Nanobody designs against ZapA

The target was the bacterial cell division protein ZapA.

Target sequence: MSDAQPISVSILDKEYKVACPVGEQTALLASAEYLDSKMREVRDSGKIIGSERVAVITALNITNDLLNANQTDNGISQDLTPRLKNLESKIIQVLEDARQLEN

Starting nanobody, numbered sequentially along the chain: QVKLQESGGGLVQPGESLTLSCAVSVRDGFVAVMGWYRQAPGKQREMVASISKRGTTVYLDSVKGRFTVSRDNTKNTVKLQMNSLKPEDTAIYYCNAVVIIGGRATDYWGQGTQVTVSS

Backbone model:
């Protein structure tokens, strides 16, 4: 079948080599580009310092989008966005508290 | 809602060049990747070239050095410059865009444009 080959993706101006099966390169590029765009939104907000913290908050935002889309697809009208945003705020606070302890 | 419009195909001699162009019309959505696929008679559709919004490119090995993909993010257009064309490049070429709406990725396809390289 197809052999996996590494391709380079750029996220926050850093390159990552990712093994990618033939036929999946376009999807991988789309995932990387979407992640990069979302991480830049979080970083540019000015509230989050450090690439690890930006990645965690970005993952939460993407998870929120996914869960809202799945709720719509299942025909269940349930808005999880306020709960996820409340959790996001709490996680941002915990990450900032941890940063202060490291310093 | 998402529409792709291709142009630039045709019949050429070996060694000649063609430029394919595709305009992507998107009302709402993040156009993460644009690119080109091709399908020759009796073969499966294969990725020829893809380019991300920030310019990362991936090429089919057999076209590296001969084909160049580019995109204009302001106009949401993608172009494929095909140099040193060979008979084996003969195929229907399809414009492709990966558009993300609400966190869900969907592939959109053009109608295809024929490229024929006579032998």

All structures and binding changes were predicted by a computational model, and none was measured.

Design 1. The binder received F30I, S50Y, R54A and T56S. In CDR1, F30 had rested on target E33 and S37. In CDR2, S50 had hydrogen-bonded to target T26, T56 had touched L29, and R54 had lain against E33 while forming a salt bridge with D36. Relative to the starting nanobody, the first parent sequence, these replacements greatly reduced predicted binding. The model could not place the variant reliably, so no single cause emerged.

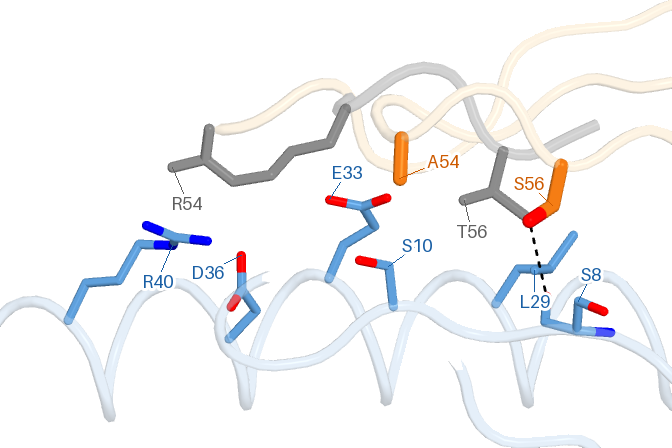
R54A and T56S near target L29, E33, D36 and R40, with old side chains gray, new ones orange and target residues blue. In every panel, a dashed line is a polar contact in that particular model; the text goes by what most predictions agree on, which may be fewer bonds.

Design 2. F30Y added a hydroxyl to the ring lying on target E33 and S37, while R54E reversed a charge that had been paired with target D36 and close to R40. Against the parent sequence, the pair likely lost by a wide margin on binding. No dependable pose resulted. Glutamate may have been repelled by target E33 and D36, although F30Y could also have contributed.

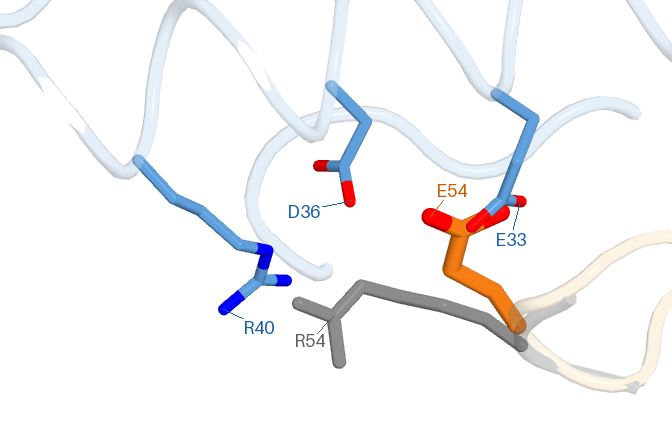
R54E laid onto the parent's pose, with target E33, D36 and R40.

Design 3. A32P changed a CDR1 residue touching target A30. S50A and S52G removed the hydroxyls bonded to target T26 and E33, and R54F removed the charge facing D36. Introduced into the parent sequence, they produced a large predicted loss in binding. The binding geometry was uncertain; giving up several polar interactions at once was a plausible reason.

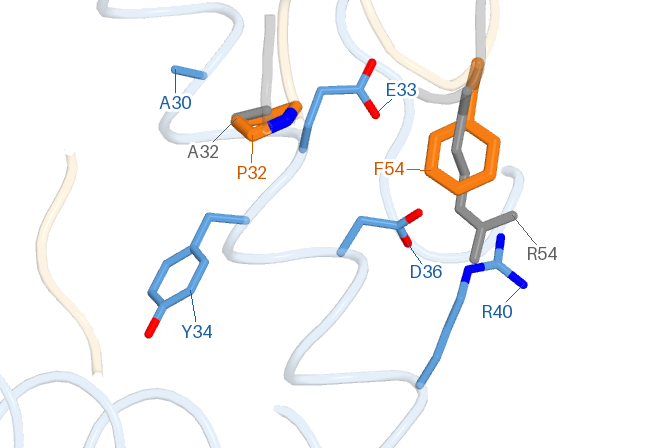
R54F and A32P with target A30, E33, Y34, D36 and R40.

Design 4. V58S made a CDR2 residue polar where it had contacted target Q25 and L29, and I100L moved the branch of a CDR3 side chain resting on target Y34. The effect on predicted binding, relative to the parent sequence, was a steep drop. No convincing complex formed in the model. Both sites may have depended on the shape of a beta-branched hydrophobic side chain.

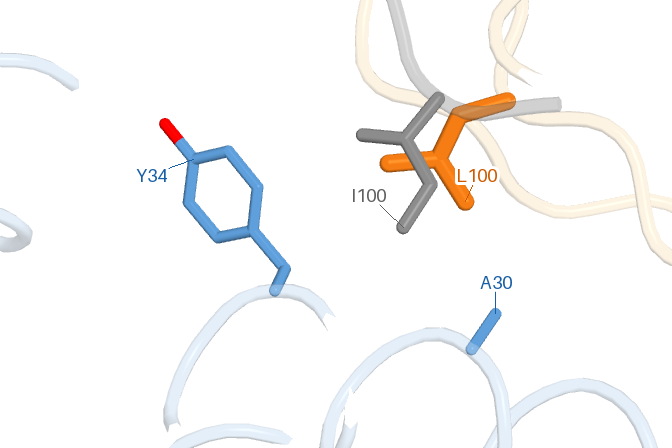
I100L beside target A30 and Y34.

Design 5. This design combined F30W, V33F, S50T and G102I. Binder F30 had touched target E33 and S37, V33 had nestled against T26, L29 and A30, and S50 had bonded to T26; G102 had no lasting contact. Against the parent sequence, the combination likely lost heavily on binding. Its placement was unresolved. Every replacement added bulk, and a ring in the space occupied by V33 might have held the target helix away.

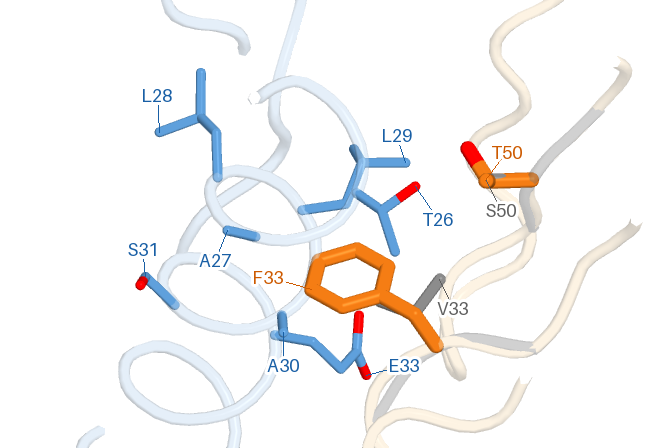
V33F and S50T overlaid on the parent's pose, near target T26, L29, A30 and E33.

Design 6. R54A removed the binder's salt bridge to target D36, and T56G removed the side chain touching target L29. In the parent sequence, they produced a large loss in computed binding. The model found no trustworthy pose. Stripping both side chains may have left CDR2 too little grip, but their effects could not be separated.

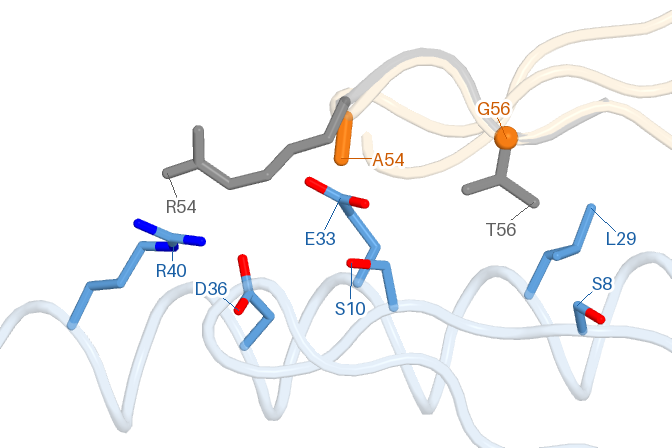
R54A and T56G laid onto the parent's pose, with target L29, E33, D36 and R40.

Design 7. N96S and R104F changed CDR3, where N96 had grazed target T26 and R104 had formed a salt bridge with target D73. Relative to the parent sequence, they did essentially nothing to predicted binding. S96 made no persistent contact, F104 settled on target A69, and binder R54 gained a salt bridge to target D13. Either the D73 pairing mattered little or the new contacts offset its loss. The parent was retained.

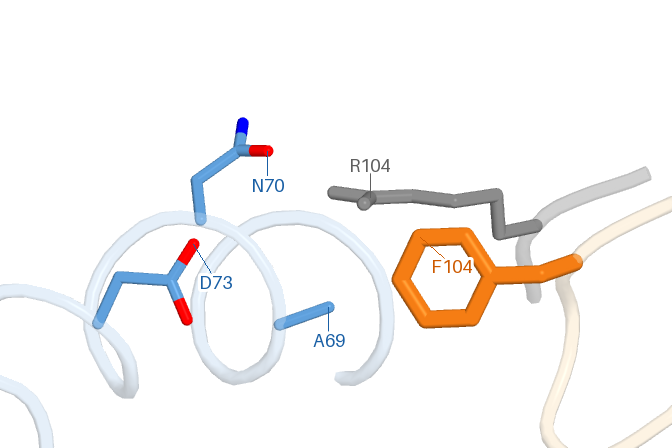
R104F with target A69, N70 and D73.

Design 8. K53H replaced a CDR2 lysine that had only brushed target E33, and R54K replaced the arginine paired with target D36. Against the parent sequence, this design likely lost on binding. No reliable pose was available to explain why. Keeping a positive charge at binder position 54 was evidently not enough in this combination.

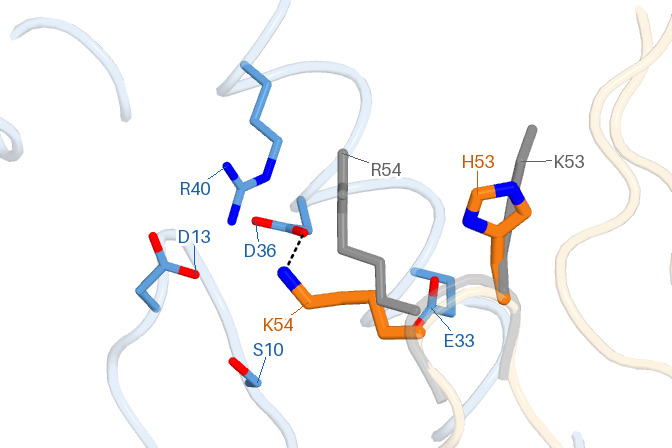
R54K and K53H near target D13, E33, D36 and R40.

Design 9. F30W enlarged the binder's ring on target E33 and S37, and S52R lengthened the residue hydrogen-bonded to E33. Introduced into the parent sequence, they produced a predicted gain in binding. W30 kept the old contacts and also reached target Y34. R52 formed salt bridges with target E33 and D36, bonded to the S10 backbone and lay against L29 and A32, while binder A32 lost contact with target A30. Broader aromatic coverage and charge pairing could each have helped. This design became the parent sequence.

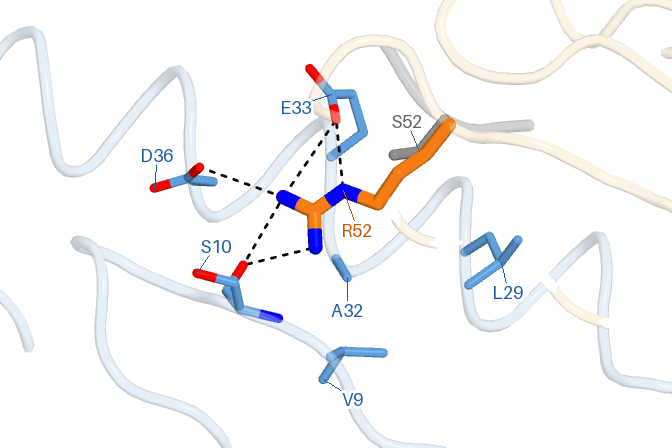
S52R among target S10, L29, A32, E33 and D36.

Design 10. The replacements were R54E and V58H. Binder R54 had paired with target D36, touched E33 and R40, and bonded to E33 through its own backbone; V58 had contacted target I7, Q25 and L29. Compared with the parent sequence, predicted binding fell sharply. The variant had no well-defined pose. An acid beside acidic target residues was again a suspect, as was a polar ring in a largely hydrophobic site.

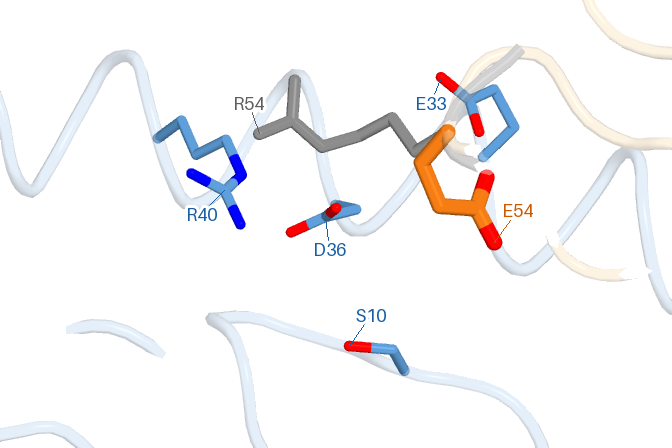
R54E overlaid on the parent's pose, with target S10, E33, D36 and R40.

Design 11. K53N, T56M, V98W and G103I were made together. The old binder residues had touched target E33, L29, A30 and, faintly, Y34, respectively. Against the parent sequence, the set likely lost badly on binding. The model gave no credible arrangement. Tryptophan may have been too large for the space over target A30, though any of the replacements could have contributed.

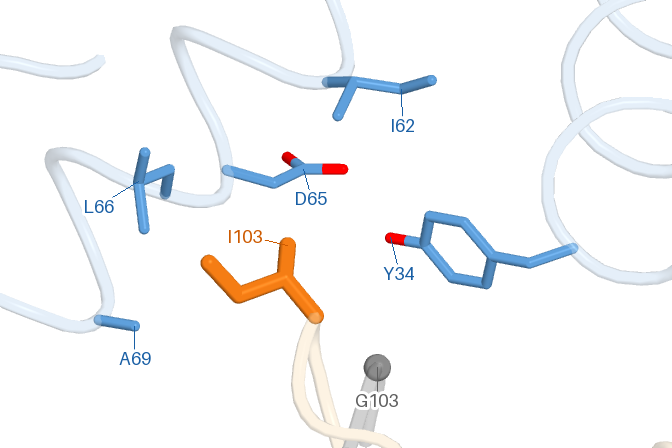
G103I near target Y34, I62, D65, L66 and A69.

Design 12. S50T added a methyl to the binder residue bonded to target T26, and G103F placed a ring where glycine had skimmed target Y34. Added to the parent sequence, they produced a large predicted loss in binding. The pose was again uncertain. Crowding near T26 or the loss of a flexible CDR3 glycine could have been responsible.

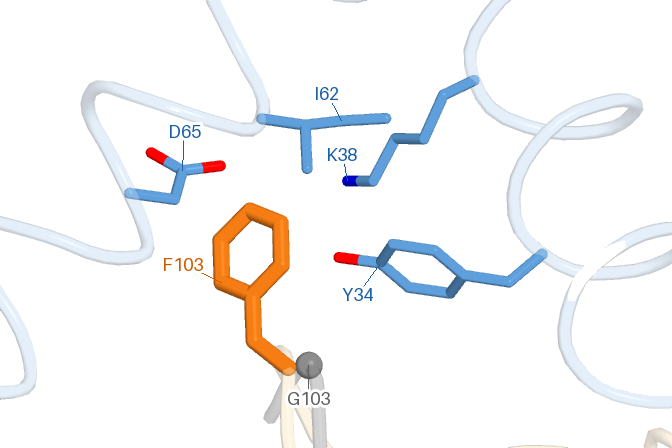
G103F laid onto the parent's pose, with target Y34, K38, I62 and D65.

Design 13. T56N replaced the binder threonine touching target L29, and D107N neutralized a CDR3 residue with no consistent target contact. Relative to the parent sequence, the pair improved predicted binding. N56 lay against target V9 and hydrogen-bonded to the S10 backbone. N107 still made no steady contact, and binder R54 stopped packing against target E33. An amide suits the exposed backbone of a strand, making T56N the likelier contributor, although it was not tested alone. Both replacements were carried forward.

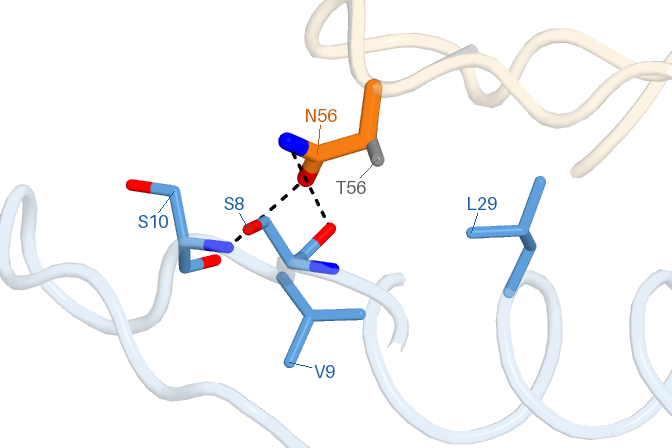
T56N with target S8, V9, S10 and L29.

Design 14. This design combined R52S, R54A, I101D and G102R. Binder R52 had paired with target E33 and D36 and contacted S10, L29 and A32, while R54 had paired with D36 close to the like charge of R40. Neither I101 nor G102 had steadily touched the target. Against the parent sequence, the combination likely won on binding. S52 hydrogen-bonded to target E33 and touched L29, A54 kept the backbone bond to E33, and D101 and R102 made no lasting contacts. Binder N56 gained packing against target S8 and a further hydrogen bond to S10. Removing the arginines may have eased repulsion and let CDR2 settle against the strand. R54A had appeared in losing designs 1 and 6, so its value may have depended on context, including N56. This became the parent sequence.

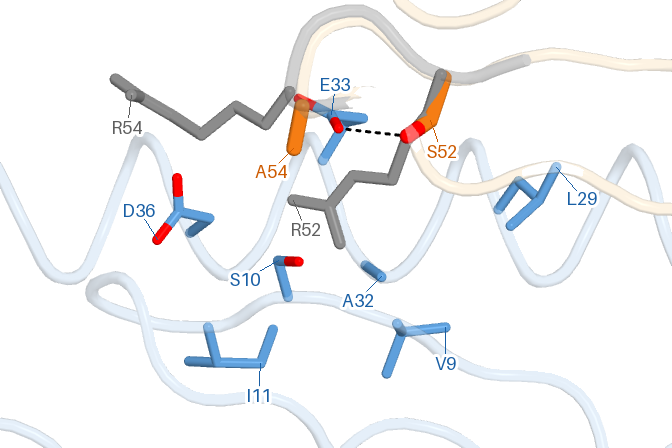
R52S and R54A near target S10, L29, A32, E33 and D36.

Design 15. The binder received W30F, V33P, S52G and N56L. W30 had covered target E33, Y34 and S37; V33 had touched T26, L29 and A30; S52 had bonded to E33; and N56 had bonded to S8 and S10. In the parent sequence, these replacements produced a large loss in modelled binding. No pose could be trusted. Glycine and leucine lack side-chain hydrogen bonding, so anchors on both helix and strand may have been lost.

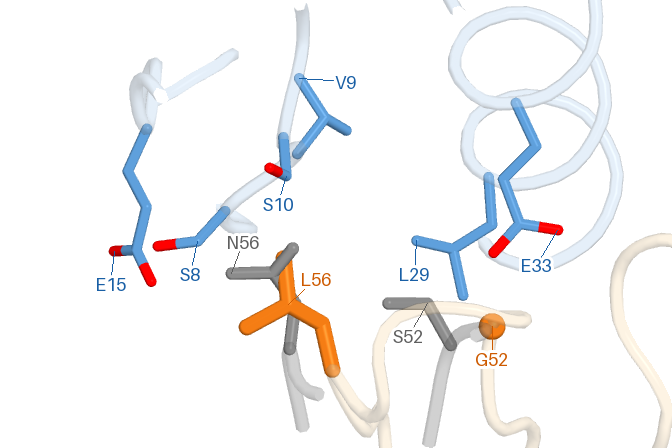
N56L and S52G with target S8, V9, S10, L29 and E33.

Design 16. K53R changed a binder residue whose backbone had bonded to target E33, and V98L enlarged the one resting on target A30. Relative to the parent sequence, they reduced predicted binding. R53 kept the backbone bond and added a salt bridge to E33, and L98 still touched A30. However, binder W30 lost target Y34 and framework M47 lost target Q25. The larger side chains may have shifted the binder at a cost the salt bridge did not repay.

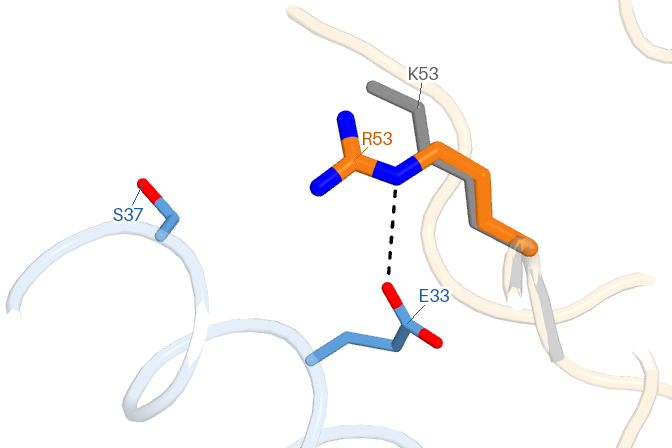
K53R beside target E33 and S37.

Design 17. S50N, N56S, V58L and G103K were combined. Binder S50 had bonded to target T26, N56 had bonded to S8 and S10, V58 had touched I7 and Q25, and G103 had grazed Y34. Against the parent sequence, this design likely lost by a wide margin on binding. N50 kept the T26 bond, L58 added target L29, and K103 formed a salt bridge with target D65. S56, however, only brushed the strand, and binder M47 lost target Q25. Serine was probably too short to maintain the strand hydrogen bonds, though the loss could not be assigned to it alone.

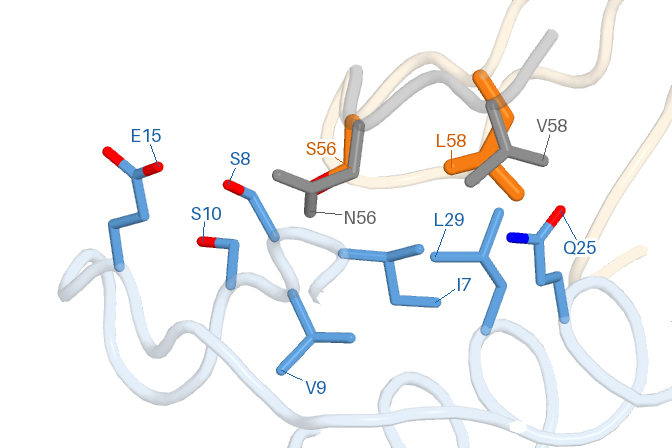
N56S and V58L with target I7, S8, V9, S10, Q25 and L29.

Design 14 was the best overall. It differed from the start by F30W, R54A, T56N, I101D, G102R and D107N, with position 52 back to serine. Its predicted binding was far better than the start's, and its modelled interface was moderately confident.

Final sequence: QVKLQESGGGLVQPGESLTLSCAVSVRDGWVAVMGWYRQAPGKQREMVASISKAGNTVYLDSVKGRFTVSRDNTKNTVKLQMNSLKPEDTAIYYCNAVVIDRGRATNYWGQGTQVTVSS

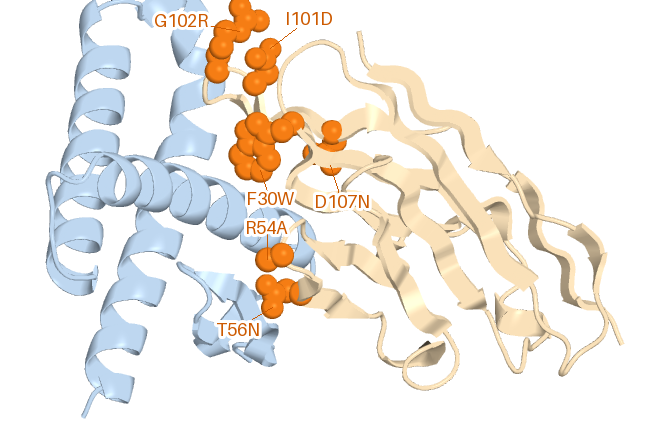
The final complex, with the target pale blue, the binder pale orange and side chains that differ from the start as orange spheres.

The predictions favored a binder that fitted closely along the target helix from Q25 to S37 and also engaged the strand from I7 to S10. On the helix, they favored a broad aromatic at binder position 30, over target E33, Y34 and S37, and compact hydrophobic residues at binder positions 32, 33, 98 and 100, over target T26, L29, A30 and Y34. Hydroxyls on binder Y37 and S50 bonded to target T26, and binder M47 rested on Q25. Target E33 was held by binder S52 and the backbone of residues 53 and 54. At the strand, the favored arrangement had asparagine at binder position 56, bonding to target S8 and S10, and valine at 58, touching I7.

The predictions disfavored designs with extra bulk at binder positions 33, 50, 98 or 103, an acid at 54, glycine at 52, or replacements for N56 or V58. Every replacement was tested alongside others, so these cautions remained inferences. Salt bridges were no dependable guide to predicted binding: the best design gave up those to target D36 and relied on close packing and hydrogen bonds.